Student: The target is a Nitrosotenuis pyridoxamine 5'-phosphate oxidase N-terminal domain-containing protein, possibly just one domain: MVLIPEKIKQLIRKEKAFVVGTADKMGMPNVSPRTTFFLAPDGTIYWLELFKHKTYRNFQTNPWCSITVFDKKRLGGYQIKGKVQVVIDKKTRADITARIIDRLTREHRQRILKENKNPHLVKFVPKIFYSLNPNELSDSPLGLEATEESLNAANMQW

The starting design is a 92-residue minibinder: SEEEQIAHEKAVLARIRKLLAQAEAAVERFGKAKPKDEEPIDDEIEQLFFQILGLFDDNDMENPALHKEAEALYDQLEALYKKFQAIIKAKQ

Computed backbone of the complex, before any changes:
């Protein structure tokens, strides 16, 4: 299991938002922001998807996902490529979903719950990290020796 | 109508059973696979789990007998997931 670097986790905590990139089976991209998520103590990232969202539909046929977090004051940040997993254990799913919902404003929470009786909990498993900071730009992943999996993911960008 | 709703619920459960059978077969193949063959099978299993869980999440059963059947199928999904995770751990 590849751990998210601390500097990336710190930026996620600071910005409290990131952008999720997905693709359908044919490769058509979808990009959407997320502000309703939980960064677990072990570094795992969880968020909620609504049934009608293209993002969740894409996961049913393509498990790859890209997360981009920006530093709002700078033209920089990080990109994380990885795969998504379900959370099937009922207690774990309920506990994590509740943590995400508790962080919302009362108005936002009521709207989400009213519109989506059974929100879809997504677990993100990171694979590859890239710096988007101008002074750290590289074609190579951050802090990892090249592996067959990381090289395959990097090549899929081009 | 109530008849149409019962037919819909039965069709949803039939789809879940079919997908569970496919997932069970895929988990079995994953267990026998060599390391180089594992990732495509893992991807298939996760996609099947997303499809199955999506059907449960989107289709509450109103008929009591079908609700009980759905609960039994969810128990099968949980057991299959635990089996899959145990195989992953054993391969590490």
């Amino acid at each position: 299991m590849v751990l998210i670097p601390e500097k990336i986790k710190q930026l996620i905590r600071k910005e409290k938002a990131f952008v999720v990139g997905t693709a359908d089976k044919m490769g058509m991209p979808n990009v959407s922001p997320r502000t309703t998520f939980f960064l677990a103590p072990d570094g795992t990232i969880y968020w909620l998807e609504l049934f009608k969202h293209k993002t969740y539909r894409n996961f049913q046929t393509n498990p790859w996902c890209s997360i981009t977090v920006f530093d709002k004051k700078r033209l920089g940040g990080y990109q994380i490529k990885g795969k998504v997993q379900v959370v099937i254990d009922k207690k774990t799913r309920a506990d994590i979903t509740a943590r995400i919902i508790d962080r919302l404003t009362r108005e936002h929470r009521q709207r989400i719950l009213k519109e989506n009786k059974n929100p879809h909990l997504v677990k993100f498993v990171p694979k590859i990290f890239y710096s988007l900071n101008p002074n750290e730009l590289s074609d190579s992943p951050l802090g990892l020796e090249a592996t067959e999996e990381s090289l395959n993911a990097a090549n899929m960008q081009w | 109508s109530e008849e149409e709703q019962i037919a819909h619920e039965k069709a949803v459960l039939a789809r879940i059973r079919k997908l569970l059978a496919q997932a069970e077969a895929a988990v079995e193949r994953f267990g026998k696979a060599k390391p180089k063959d594992e990732e495509p099978i893992d991807d298939e299993i996760e996609q099947l789990f997303f499809q199955i869980l999506g059907l449960f999440d989107d289709n509450d059963m109103e008929n009591p007998a079908l609700h009980k059947e759905a609960e039994a199928l969810y128990d099968q999904l949980e057991a299959l997931y635990k089996k899959f995770q145990a195989i992953i751990k054993a391969k590490q």

How does it sit?

Tutor: Binder helix 2 runs across the target, forming salt bridges with target K83 at one end and R93 at the other. Helix 3 gathers around target I88. All structures and outcomes here are computed predictions, not measurements. Each design modifies the parent, the best design so far.

Student: In helix 2, Q47 touches target Q60 and T61, and Q51 hydrogen-bonds to Q60's backbone. Is Q47->A + Q51->R a predicted gain, loss, or neutral for binding?

Tutor: A large predicted loss. The binder cannot be placed reliably, so contacts offer no explanation, and either substitution could be responsible.

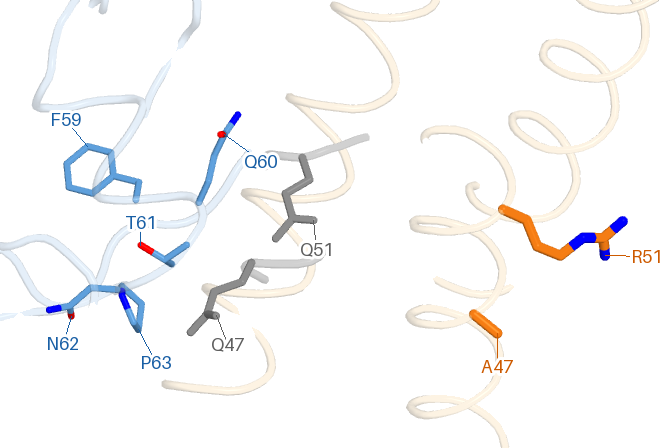
Q47->A + Q51->R laid onto the parent's pose near target Q60 and T61, with old side chains gray, new ones orange and target residues blue. Only one of the repeated predictions is pictured each time, with dashes for its possible hydrogen bonds; a bond that most other predictions lack is treated as absent in the text.

Student: Binder D57 forms a salt bridge with target R93 and hydrogen bonds with N118 and H120. On helix 3, E78 touches target I88, near the similarly charged D89. Does D57->Y + E78->D disrupt association?

Tutor: No, modelled association is about the same. The tyrosine keeps those neighbours and hydrogen-bonds to R93, perhaps compensating for the salt bridge. Binder D78 loses I88 and remains near D89.

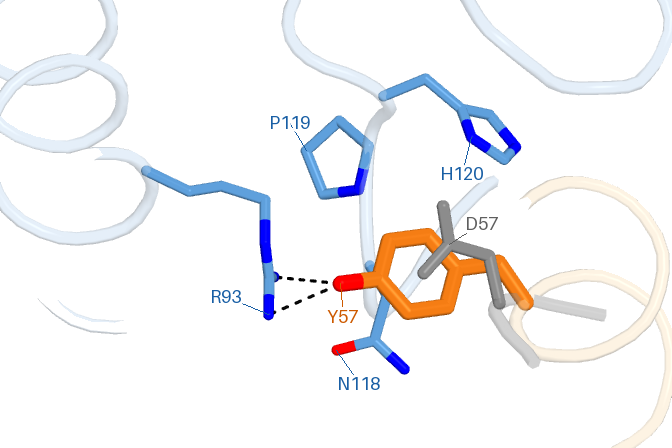
D57->Y beside target R93, N118 and H120.

Student: Would E78->V, replacing that acid beside target I88 and D89, leave binding unaffected?

Tutor: Essentially yes, as predicted. Valine keeps the I88 contact without the charge, suggesting that repulsion from D89 costs little.

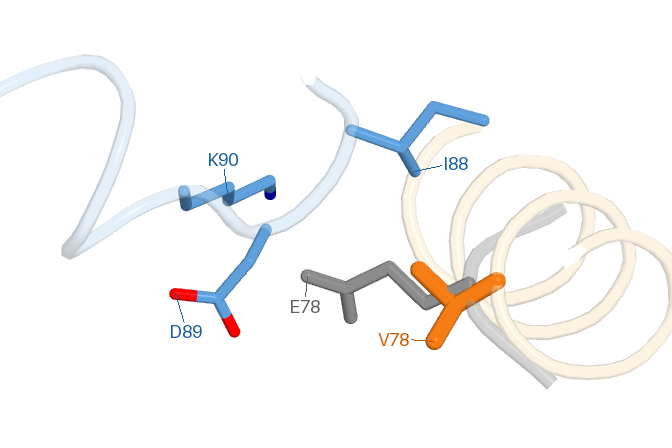
E78->V beside target I88, D89 and K90.

Student: Binder Q47 meets target Q60 and T61, while D60, in a binder loop, grazes target N118. Should Q47->Y + D60->Y strengthen or weaken binding?

Tutor: It is predicted to weaken it. Binder Y47 keeps both neighbours, Y60 finds no lasting partner, and D58 trades target F51 for a salt bridge with K52. These contacts leave the cause unclear.

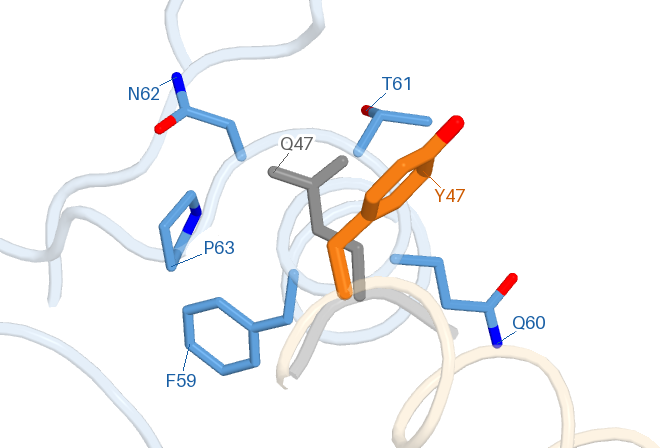
Q47->Y beside target Q60 and T61.

Student: Next to binder Q47, E46 rests against target Q85. How would you label E46->Q + Q47->V: gain, loss, or neutral?

Tutor: A predicted loss. Binder Q46 retains Q85 and V47 meets target T61 and P63, but the pose shifts and the R93 salt bridge disappears. That displacement may explain the drop.

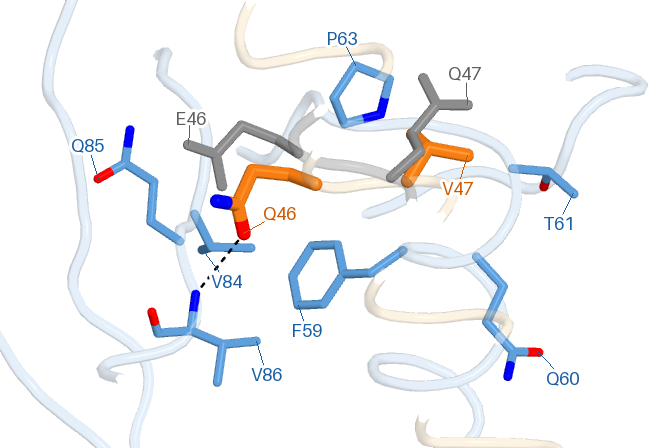
E46->Q + Q47->V beside target T61, P63 and Q85.

Student: Does E46->D, shortening the acid against target Q85, disrupt association?

Tutor: No, computed association holds about level. Aspartate only brushes target V84 and Q85, so close packing here seems dispensable.

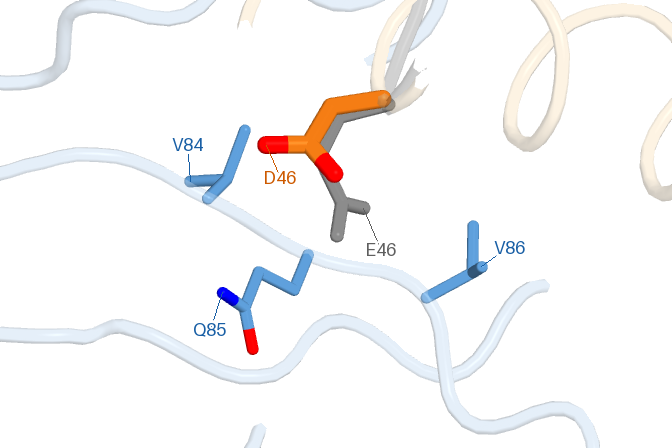
E46->D beside target V84, Q85 and V86.

Student: In helix 2, L53 covers target V86, while binder E78 touches target I88. Would L53->G + E78->R leave binding unchanged?

Tutor: Yes, little change is predicted. Glycine hardly reaches V86, arginine keeps I88, and binder F50 loses some contacts. New bonds from binder D42 and D43 to target K83 and W64 may compensate.

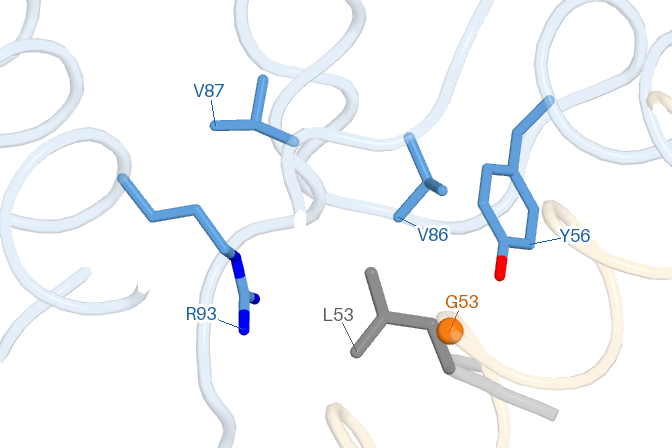
L53->G beside target V86 and R93.

Student: Binder E39, on helix 2, pairs with target K83, and binder Q47 lies against Q60 and T61. Is E39->D + Q47->N expected to strengthen or weaken binding?

Tutor: Neither; predicted binding stays about the same. The shorter acid loses its salt bridge, while asparagine hydrogen-bonds to the backbone of target T61 and N62. The effects may cancel.

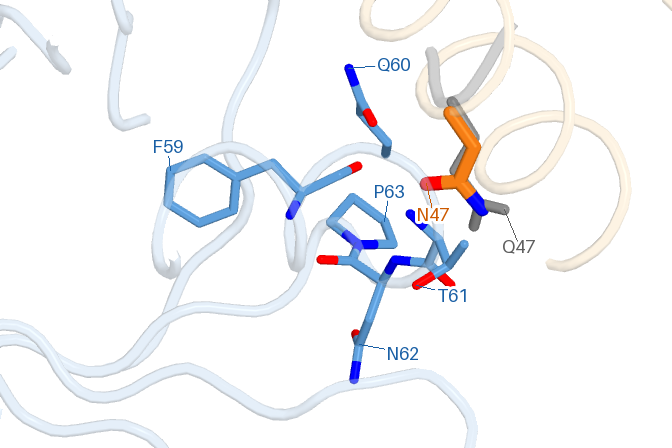
Q47->N beside target Q60, T61 and N62.

Student: On helix 3, Y81 leans on target I88. Paired with a change facing target Q60 and T61, is Q47->V + Y81->H a gain, loss, or neutral?

Tutor: A large predicted gain, and this becomes the parent. Valine fits against target T61, N62 and P63, histidine keeps I88, and the binder's acids add contacts with target W64 and K83. A compact nonpolar side chain may suit the surface by P63, but valine also appears in the poorer design with E46->Q, so it cannot take sole credit.

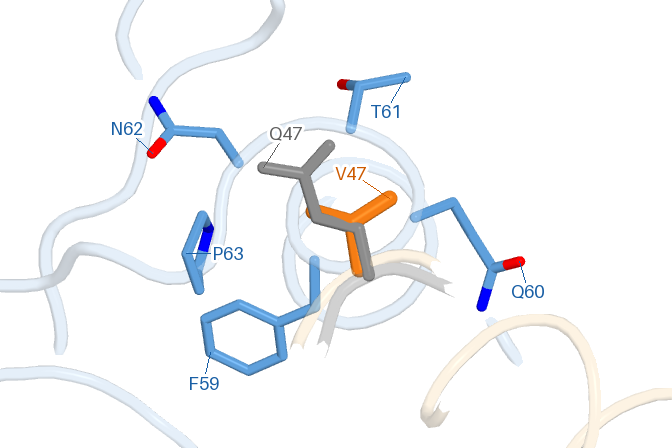
Q47->V beside target T61, N62 and P63.

Student: On helix 1, E24 has no lasting target contact, while binder L53 now touches target V86 and R93. Does E24->R + L53->V disrupt association?

Tutor: No, predicted association improves, and both substitutions carry forward. Arginine also lacks a steady partner, valine keeps V86, and binder F50 regains contacts with target Y56, V84 and Q85. A smaller side chain may let helix 2 settle, though neither substitution is isolated.

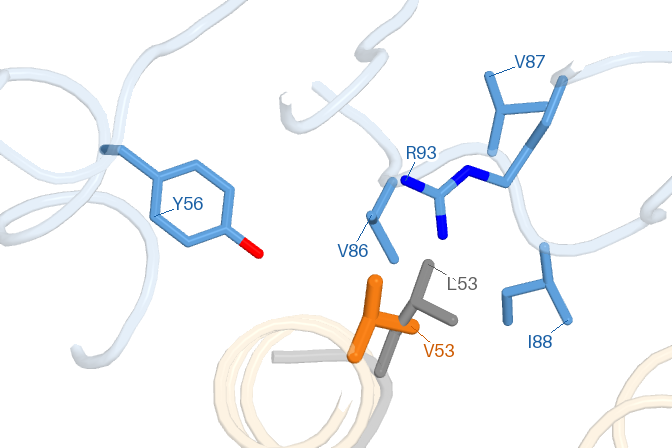
L53->V beside target V86 and R93.

Student: In helix 2, F50 touches target Y56, F59, Q60, V84, Q85, V86 and V122. Would F50->A leave binding unaffected?

Tutor: No, binding is predicted to rise, making this the parent. Alanine keeps just the backbone hydrogen bond to Y56 and contact with Q60. The contacts do not explain the gain; perhaps the ring crowds the interface.

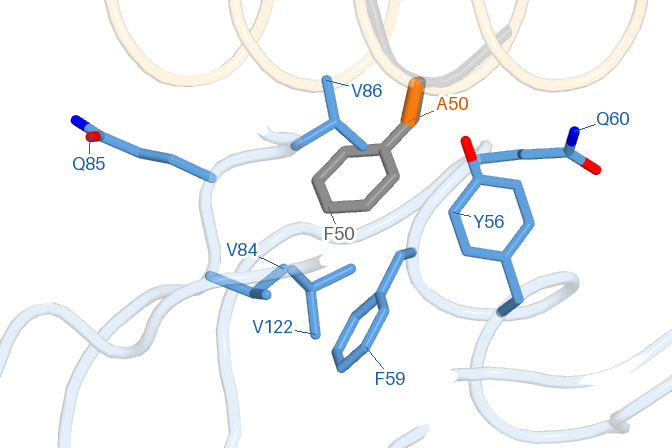
F50->A beside target Y56, F59, Q60 and V86.

Student: Binder A50 holds that bond to Y56, and G54, a turn along, skims target Y56, Q60 and H120. Should A50->G + G54->A strengthen or weaken binding?

Tutor: It is expected to weaken it. Binder A54 meets Y56, but G50 loses the hydrogen bond and makes only glancing contacts. Glycine may offer too little surface or loosen the helix, although A54 could also contribute.

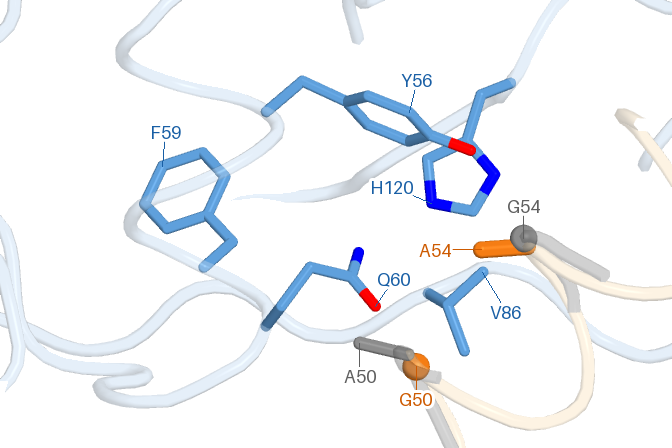
A50->G + G54->A beside target Y56, Q60 and H120.

Student: Binder A50 touches target Q60, and binder E78 now hydrogen-bonds to target K90's backbone. Is A50->I + E78->Q a gain, loss, or neutral?

Tutor: A computed loss. Isoleucine reaches target F59 and V86, and glutamine moves to I88. The hydrogen bonds to Y56 and K90 go, as does binder D75's salt bridge with K90. The new packing may not repay those losses.

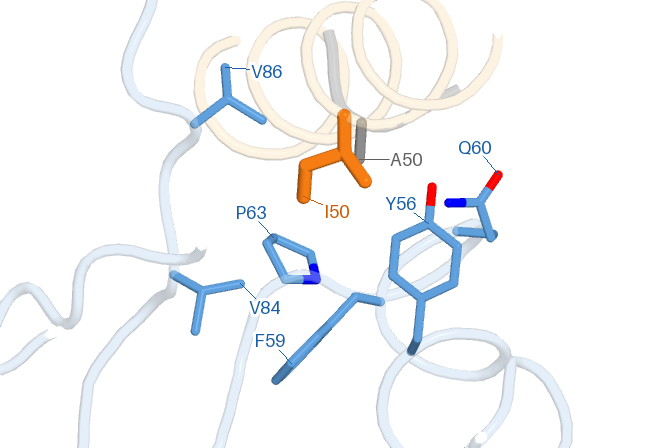
A50->I beside target Y56, F59 and V86.

Student: On helix 2, F49 touches target I88 and D58 touches target F51. Does F49->W + D58->T disrupt association?

Tutor: No, modelled association is essentially unaffected. Both keep their partners, suggesting that another aromatic ring serves against I88.

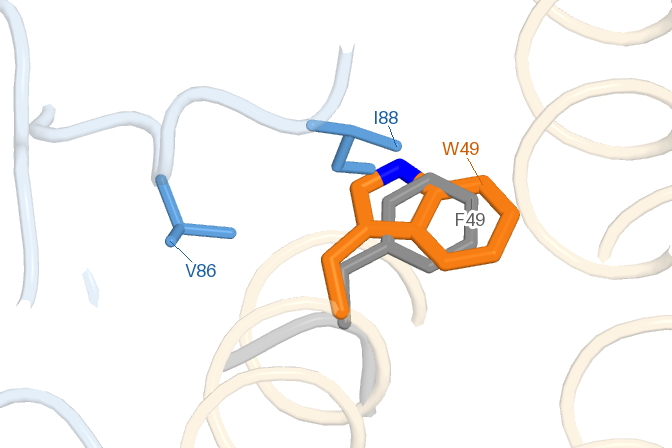
F49->W beside target V86 and I88.

Student: Binder E39 contacts target W64 and pairs with K83. On helix 3, Y74 touches target K90 and hydrogen-bonds to I88's backbone. Would E39->R + Y74->A leave binding intact?

Tutor: No, predicted binding drops. Arginine merely grazes W64, and alanine scarcely reaches K90. Reversing the charge beside a lysine and removing the tyrosine's hydrogen bond could each hurt.

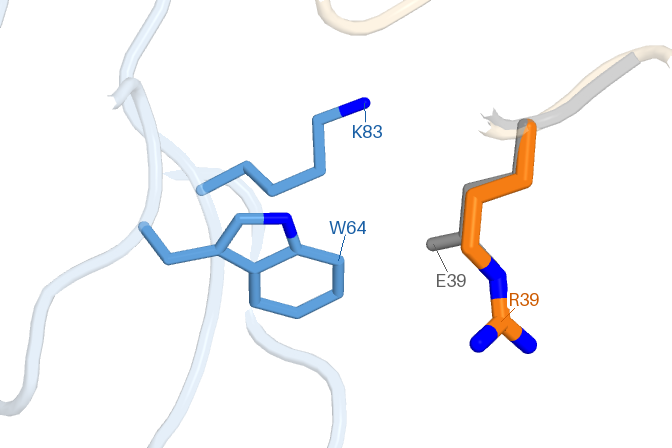
E39->R beside target W64 and K83.

Student: With binder F49 against target I88 and binder E78 bonded to target K90, should F49->M + E78->Q strengthen or weaken binding?

Tutor: It is predicted to weaken it greatly. Methionine moves to target V86, while glutamine leaves K90 to touch I88 and hydrogen-bond to D89. Hydrogen bonds to target Q85 and Y56 also vanish. Losing the ring may matter, but both designs containing E78->Q fare worse, so the blame is uncertain.

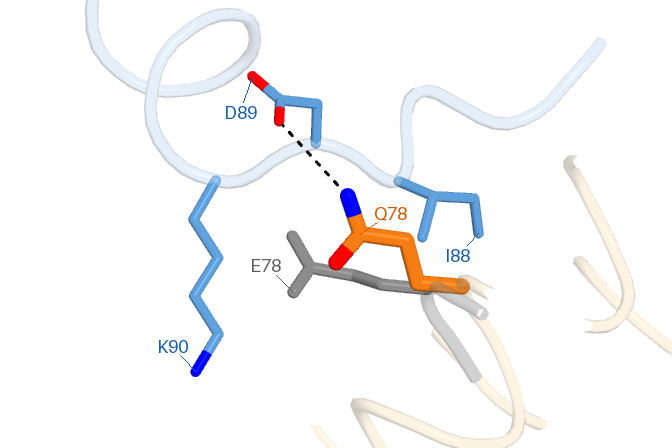
E78->Q beside target I88, D89 and K90.

Student: Binder V53 sits against target V86. Is V53->R a gain, loss, or neutral?

Tutor: A large predicted loss, with no dependable placement of the binder. A long, charged side chain probably fits poorly at a nonpolar spot that accommodates leucine, valine and even glycine.

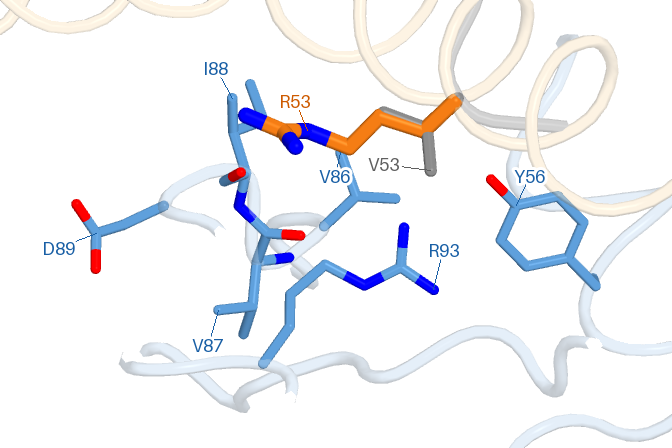
V53->R laid onto the parent's pose near target V86 and R93.

Student: Which design ranks best overall?

Tutor: The one carrying E24->R + Q47->V + F50->A + L53->V + Y81->H, with a confidently modelled interface and far better predicted binding than the start: SEEEQIAHEKAVLARIRKLLAQARAAVERFGKAKPKDEEPIDDEIEVLFAQIVGLFDDNDMENPALHKEAEALYDQLEALHKKFQAIIKAKQ

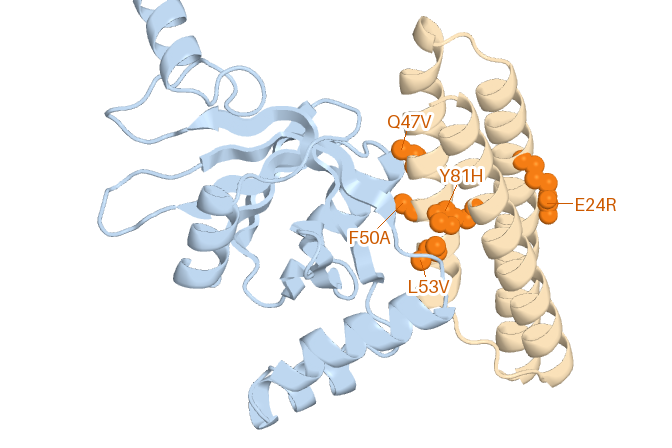
The final complex, with the target pale blue, the binder pale orange and side chains differing from the start as orange spheres.

Student: What does this target want from a binder?

Tutor: The predictions favor compact side chains along the middle of helix 2: V47 by target P63, A50 by target Y56 and Q60, and V53 on target V86. Of these, only alanine's benefit is shown in isolation. Polar residues surround them, with binder acids 39, 42 and 43 at target K83, binder E46 and Q51 bonded to target Q85 and Q60, and a hydrogen-bonding partner at 57 for target R93.

They also favor enclosing target I88 with an aromatic ring at binder position 49, plus Y74, L77 and H81, while binder D75 and E78 engage target K90. They disfavor arginine at 53 and prefer alanine to phenylalanine at 50. Paired substitutions also argue, less certainly, against glycine or isoleucine at 50, arginine at 39 or 51, glutamine at 46 or 78, and removing the rings at 49 or 74.